The target was the bacterial protein uL24, a component of the large ribosomal subunit. Its binding site spanned several strands and adjoining loops, where exposed hydrophobic side chains lay among basic ones. All structures and outcomes described here were computed, and none was measured experimentally.

Target sequence: MKIKKGDTIKVIAGKDRGKTGKVLQTLPKLNRVSAVGINVLTKHLKSGKRGQAGQKVEFPSPIQVSNVMLVCPQCGKLTRVSESTGPAGGAKSRSCRKCKASI

Starting sequence of the 88-residue minibinder: SDETFKYFDFKKYGVDEKIVKKVLKNPKLANIILGMLLHLGIKDLDKIVDYVWDILRDEAKDDPKYAKVTKKEARDVAKFFHFVLEDD

Here is the predicted structure of the unmutated complex.
């Protein structure tokens, strides 16, 4: 999966099409990511303690990575990511295919 | 479609594939479970079991397809989500 935590993504398909947000978590095993303000759900949580009221929480839930594109932090355009394995199995690097900047 | 569903070893984990499949085919329910576990940072299997059990029982109030969900089935679902949330 080429999308990483901290990337800015734009939803290109589905119910949140057109929204952008910063990636909070990635789930490579499901090819999903969660991002701020995208696929926001509401759930009431029961208190873990007797005598305390439950809480209403809002949270982004993961969406399919096929429904998003990266917003390049350098040029601001929607882009595909070029990924390479670092020298001698070191850290992987990514670049924007449009402006060639390191991401 | 979830490619990890095909690669999860149901036999190794003693998990009933049918209940996991039923939950995953309900996008609303699957999204609630997954989103909440991530939001709360819950990764411990026993805590995932408790959480999934609460959600499935809460859903059973509104959807008769889940009215007969057992604790064993909730544990099976929890084992799948535990696998998904594990770091590599």
């Amino acid at each position: 999966m080429k999308i990483k935590k901290g990337d800015t993504i734009k939803v290109i398909a589905g119910k949140d099409r057109g929204k952008t947000g910063k990636v909070l978590q990635t789930l490579p095993k499901l090819n999903r990511v969660s991002a701020v303000g995208i696929n926001v759900l509401t759930k009431h949580l029961k208190s873990g303690k007797r005598g305390q009221a439950g809480q209403k929480v809002e949270f982004p839930s993961p969406i399919q990575v096929s429904n998003v594109m990266l917003v390049c932090p350098q040029c601001g355009k929607l882009t595909r990511v070029s990924e390479s394995t670092g020298p001698a199995g070191g850290a992987k690097s990514r670049s924007c295919r449009k402006c060639k900047a390191s991401i | 479609s979830d490619e990890t569903f095909k690669y999860f070893d149901f036999k190794k984990y003693g998990v009933d594939e049918k209940i996991v499949k039923k939950v995953l085919k309900n996008p609303k329910l699957a999204n609630i479970i997954l989103g909440m576990l991530l939001h709360l940072g819950i990764k411990d299997l026993d805590k995932i079991v408790d959480y999934v059990w609460d959600i499935l029982r809460d859903e059973a109030k509104d959807d008769p397809k889940y009215a007969k969900v057992t604790k064993k089935e909730a544990r099976d679902v929890a084992k799948f989500f535990h696998f998904v949330l594990e770091d590599d």

Helix 2 of the binder lay across two hydrophobic patches on the target, one formed by L27, L30 and P62 and the other by L45 and F59. Helix 3 reached target K43, while helix 4 and both terminal loops gathered around target K29 and L30. Each step introduced one or more mutations into the best design so far and was judged against it.

## Step 1: N31V+F83Q

Binder N31, in helix 2, hydrogen-bonded to target R32 and made a backbone hydrogen bond with S61. Binder F83, in helix 4, held target K29 through packing and a backbone hydrogen bond. The model indicated that N31V+F83Q greatly weakened the interface. The variant could not be placed reliably. Valine's inability to form side-chain hydrogen bonds may have mattered, but neither mutation was tested alone.

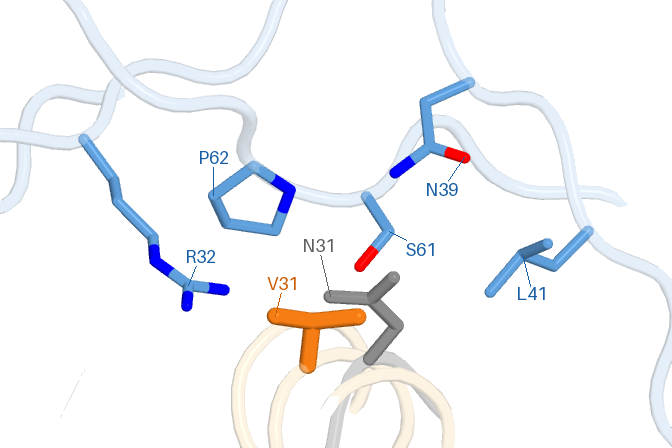
N31V laid onto the earlier pose, with the old side chain gray, the new one orange, and target R32, N39 and S61 blue. Only one of the repeated predictions is pictured each time, with dashes for its possible hydrogen bonds; a bond that most other predictions lack is treated as absent in the text.

## Step 2: V84F

Binder V84, in helix 4, rested against target L30. As a result of V84F, predicted affinity fell sharply. No dependable binding arrangement emerged, suggesting that an aromatic ring was too large for the space valine had occupied.

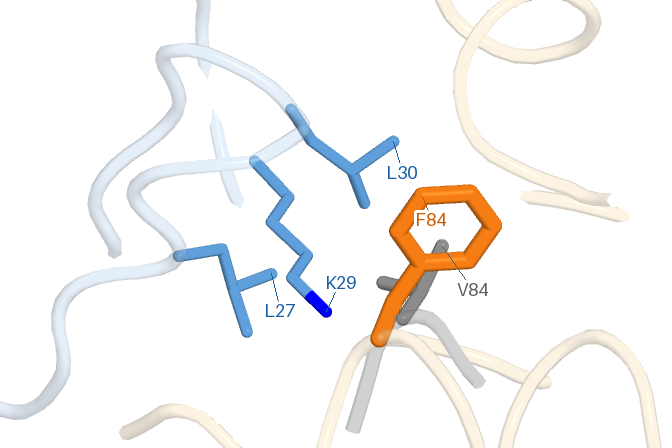
V84F beside target L27, K29 and L30.

## Step 3: M36S+L38F+D58N

In helix 2, M36 contacted target K43, L45 and F59, and L38 contacted target Q25, L27 and P62. In helix 3, D58 formed a salt bridge with target K43. With M36S+L38F+D58N, binding was expected to drop far below that of the starting design. The binder's placement became uncertain. Lost hydrophobic surface, added bulk and lost charge could each have contributed.

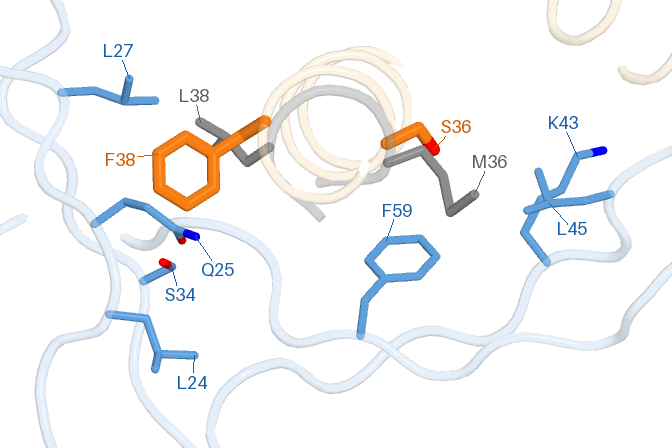
L38F and M36S laid onto the earlier pose, near target Q25, L27, K43, L45 and F59.

## Step 4: M36L

Binder M36, lying against target K43, L45 and F59, was next mutated alone. According to the model, M36L strengthened the interface, and the variant became the best design so far. Leucine retained the contacts with target L45 and F59 but no longer reached K43. Being less flexible than methionine, it may have covered this hydrophobic patch with less loss of conformational freedom.

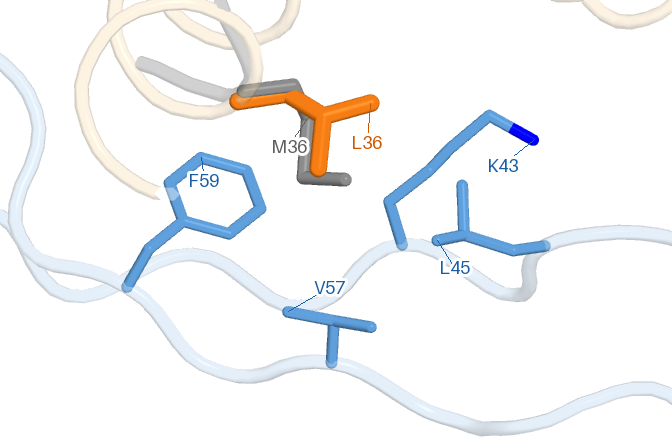
M36L among target K43, L45, V57 and F59.

## Step 5: S1T+T4S+N31D

In the binder's N-terminal loop, S1 grazed target Q64, while T4 contacted target L30 and hydrogen-bonded to the K29 backbone. Binder N31 engaged target R32 and S61. After S1T+T4S+N31D, predicted affinity held roughly steady, and the mutations were not kept.

Binder T1 had no lasting contact, S4 still met target L30, and D31 formed a salt bridge with target R32 while preserving the backbone bond with S61. The new charge pair may have offset the hydrogen bond lost at position 4.

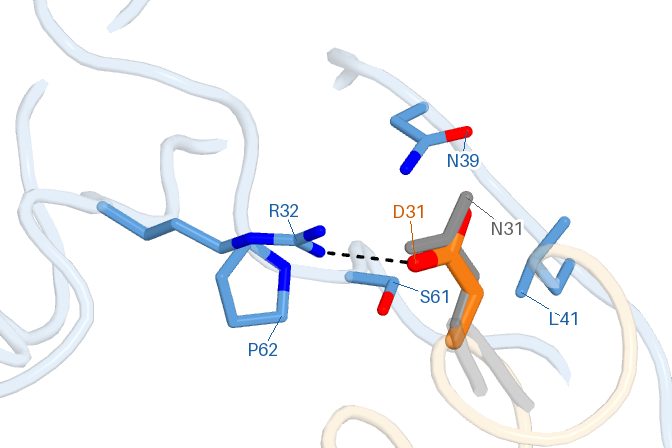
N31D near target R32, N39 and S61.

## Step 6: N31E+G35W+D58Q

Binder N31 bonded with target R32 and S61, and G35, one helical turn away, skimmed target F59 through P62. Binder D58 now paired with target K43 and K46. Once N31E+G35W+D58Q was introduced, binding was expected to decrease greatly.

Binder E31 formed a salt bridge with target R32, and W35 contacted target L41, K43, V57, F59 and S61, hydrogen-bonding to the F59 backbone. However, the binder shifted: Q58 only brushed target K46, L36 left target F59, and T4 lost its hydrogen bond. Tryptophan plausibly displaced the helix, gaining contacts at the expense of the overall fit, although its effect was not isolated.

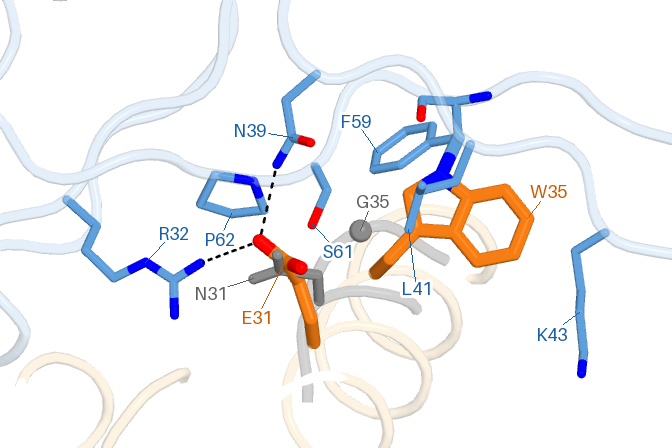
N31E and G35W with target R32, L41, K43, F59 and S61.

## Step 7: N31Q+D58E

These mutations lengthened binder N31, the partner of target R32 and S61, and binder D58, the partner of target K43 and K46. In the model, N31Q+D58E severely weakened the interface, and no trustworthy complex was obtained. Both functional groups were conserved, so side-chain length probably mattered at one or both positions.

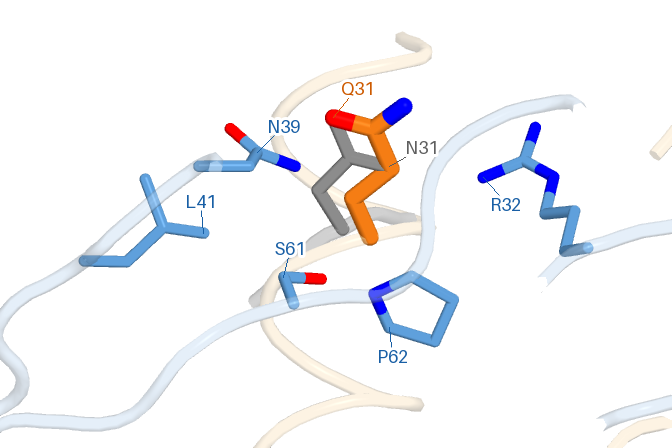
N31Q laid onto the earlier pose, near target R32, N39 and S61.

## Step 8: L36Y+D58Y

Binder L36 covered target L45 and F59, while D58 paired with target K43 and K46. As a result of L36Y+D58Y, computed affinity decreased steeply. Binder Y36 contacted target K43, L45 and F59, but Y58 made only a glancing contact with target H44. Extra packing, including that of binder H39 against target V57, apparently could not replace the lost salt bridges.

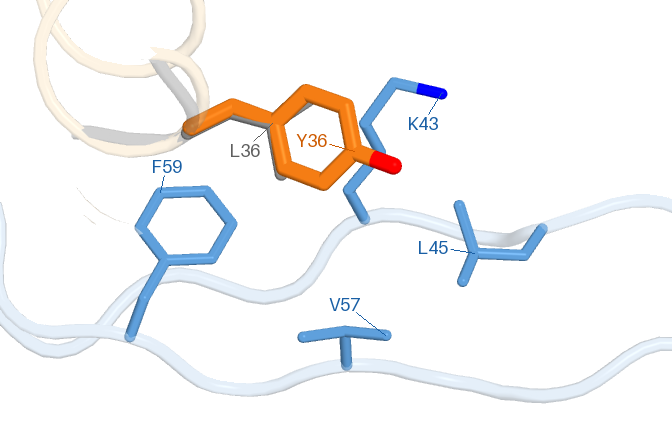
L36Y among target K43, L45, V57 and F59.

## Step 9: F83W

Binder F83 lay against target K29 and shared a backbone hydrogen bond with it. With F83W, binding was expected to stay about level with the best design so far, which was retained. Tryptophan reproduced these interactions, suggesting that either ring suited the aliphatic part of the lysine.

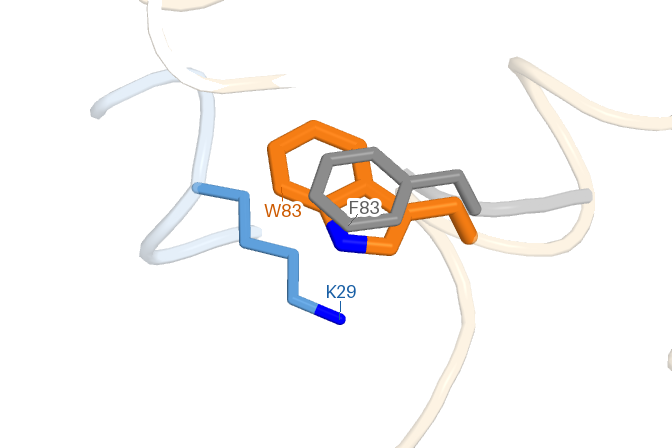
F83W beside target K29.

## Step 10: L34F+E86D

Binder L34, in helix 2, touched target L30 and P62, and E86, in helix 4, made a backbone hydrogen bond with target K29. The model indicated that L34F+E86D weakened the interface. Binder F34 additionally reached target L27, whereas D86 had no persistent contact. Either crowding by the ring or the lost bond to K29 could have been responsible.

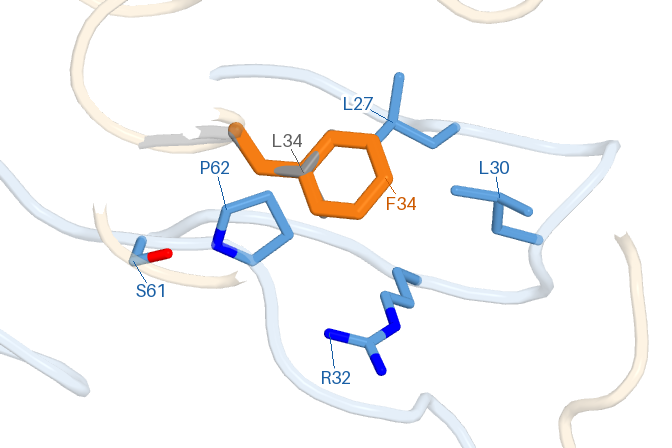
L34F near target L27, L30 and P62.

## Step 11: N31D+L36R+L38F

Along helix 2, N31 engaged target R32 and S61, L36 covered target L45 and F59, and L38 met target Q25, L27 and P62. Following N31D+L36R+L38F, predicted affinity dropped greatly, and the binding arrangement was unresolved. Since N31D had been tolerated in step 5, the likelier causes were a positive charge near target K43 and the bulkier residue at binder position 38.

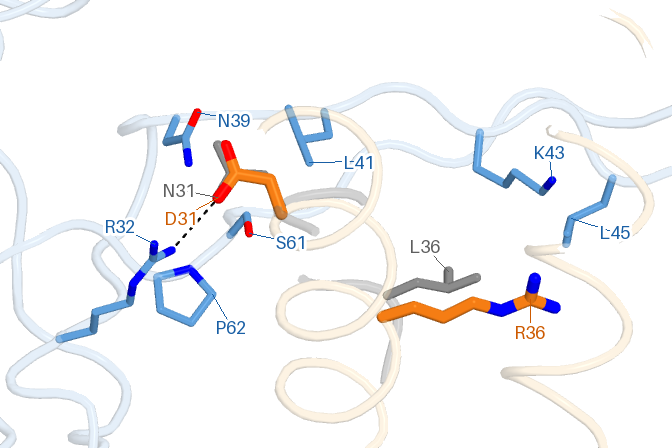
N31D and L36R with target R32, K43, L45 and S61.

## Step 12: A30M

Binder A30, in helix 2, had no consistent contact with the target. For the A30M variant, binding was expected to remain about the same, and it was not adopted. Methionine reached target R32, but a flexible contact at the edge of the site probably offered little.

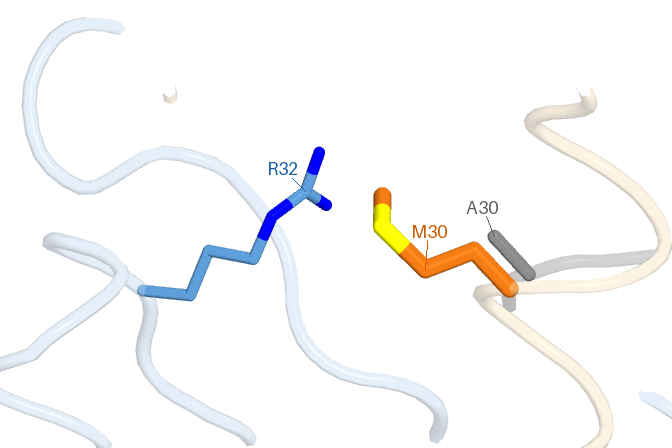
A30M beside target R32.

## Step 13: T4E+P27E+F83W

Binder T4 contacted target L30 and the K29 backbone, P27 in helix 2 had no regular partner, and F83 lay against target K29. According to the model, T4E+P27E+F83W strengthened the interface, and all three mutations were carried forward with M36L.

Binder E4 stayed against target L30 while gaining a salt bridge with R32 and a hydrogen bond to Q64. Binder E27 made no stable contact, and W83 behaved as in step 9. As F83W alone had been neutral, the gain probably came from the glutamates complementing a basic surface, with E4 the more evident candidate.

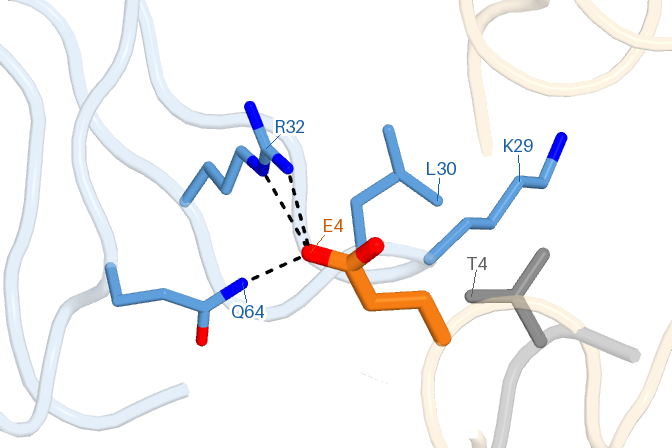
T4E with target K29, L30, R32 and Q64.

## Step 14: S1D

Binder S1 made only a marginal contact with target Q64. As a result of S1D, predicted affinity decreased. The aspartate found no steady partner, and the contacts did not explain the loss. Added negative charge was thus not favorable everywhere.

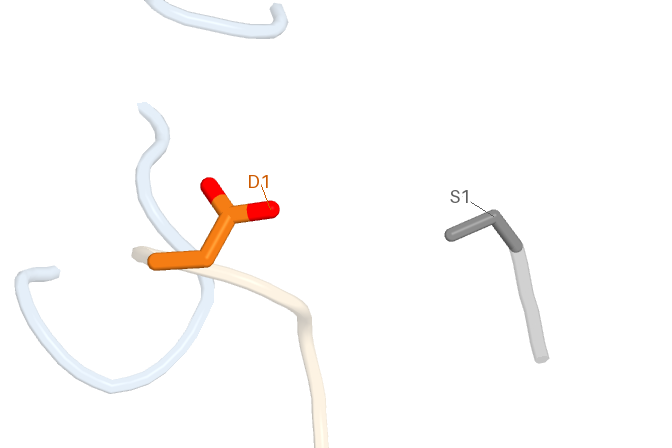
S1D with the old binder laid onto the new pose and no target residue close enough to draw.

## Step 15: G35L

Binder G35 lightly touched target F59, P60, S61 and P62. With G35L, binding was expected to fall far below that of the best design so far. The binder could no longer be positioned with confidence. Glycine probably allowed helix 2 to approach the target closely, consistent with the shift that accompanied tryptophan in step 6.

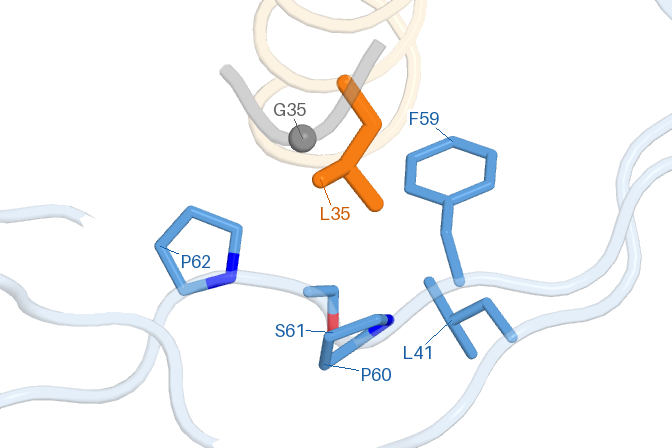
G35L near target L41, F59, P60, S61 and P62.

## Step 16: A30M+D88Q

Binder A30 lacked a regular partner, while the C-terminal D88 formed a salt bridge with target K29. In the model, A30M+D88Q strengthened the interface, and both mutations were kept.

Binder Q88 hydrogen-bonded to the backbone of target T26 and rested on L27, while binder D87 took over the salt bridge with K29. Binder M30 only grazed target L30 and R32, and binder N31 moved its hydrogen bond from target R32 to N39. Because A30M had been neutral in an earlier design, the rearranged C-terminus was the likelier source of the gain.

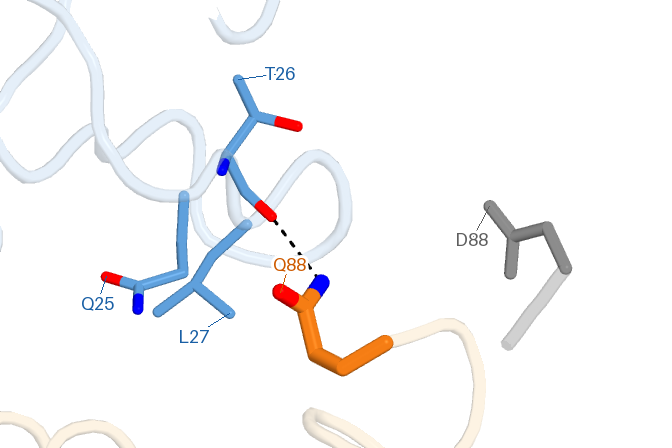
D88Q with the old binder laid onto the new pose, near target Q25, T26 and L27.

## Step 17: L34A

Binder L34 sat against target L27, L30 and P62. After L34A, computed affinity was essentially unchanged, and leucine was retained. Alanine touched only P62, and binder E4 lost its contacts. Meanwhile, binder M30 settled against target L30, D2 met target M1, and L38 gained a backbone hydrogen bond with target Q25. These adjustments may have compensated for the smaller side chain.

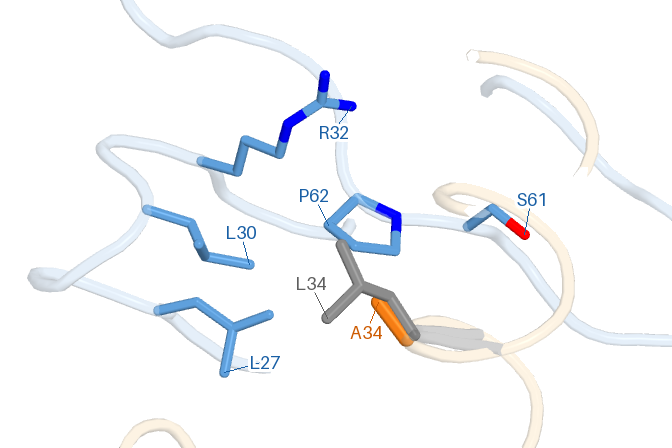
L34A near target L27, L30 and P62.

## Step 18: Q88Y

Binder Q88 contacted target L27 and hydrogen-bonded to the T26 backbone. Once Q88Y was introduced, binding was expected to decrease. Tyrosine made the same kinds of contact with the same residues, so these did not account for the difference.

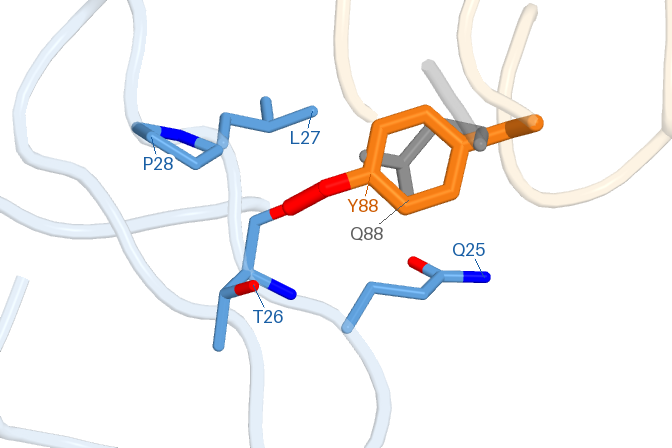
Q88Y with target Q25, T26, L27 and P28.

## The final design and the target's preferences

The best design overall came from step 16 and carried T4E+P27E+A30M+M36L+F83W+D88Q. It was predicted to bind far better than the starting design, with a confidently modelled interface.

Final sequence: SDEEFKYFDFKKYGVDEKIVKKVLKNEKLMNIILGLLLHLGIKDLDKIVDYVWDILRDEAKDDPKYAKVTKKEARDVAKFFHWVLEDQ

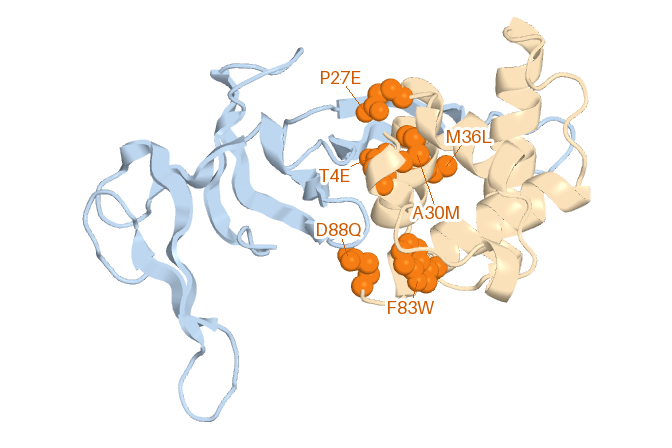
The final complex, with the target pale blue, the binder pale orange and side chains that differ from the start shown as orange spheres.

The predictions favored a closely fitting helix 2, with glycine at position 35, leucine at 36 against target L45 and F59, and leucine at 38 against target L27 and P62. Binder position 31 suited a short polar residue, asparagine or aspartate, and position 34 accepted leucine or alanine. In helix 4, a compact valine at 84 fitted target L27 and L30, while phenylalanine or tryptophan at 83 covered target K29.

Around this core, the predictions favored acidic side chains within reach of basic partners. In the final complex, binder E4 and E27 paired with target R32, D58 with target K43 and K46, and E86 and D87 with target K29. Glutamine at binder position 88 tied the C-terminus to target T26 and L27.

The clearest changes to avoid were added bulk at binder positions 35 and 84, followed by aspartate at 1 and tyrosine at 88. Replacing D58, lengthening residue 31, or placing polar residues at 36 or phenylalanine at 38 was also disfavored in the predictions, although these changes were tested only alongside others.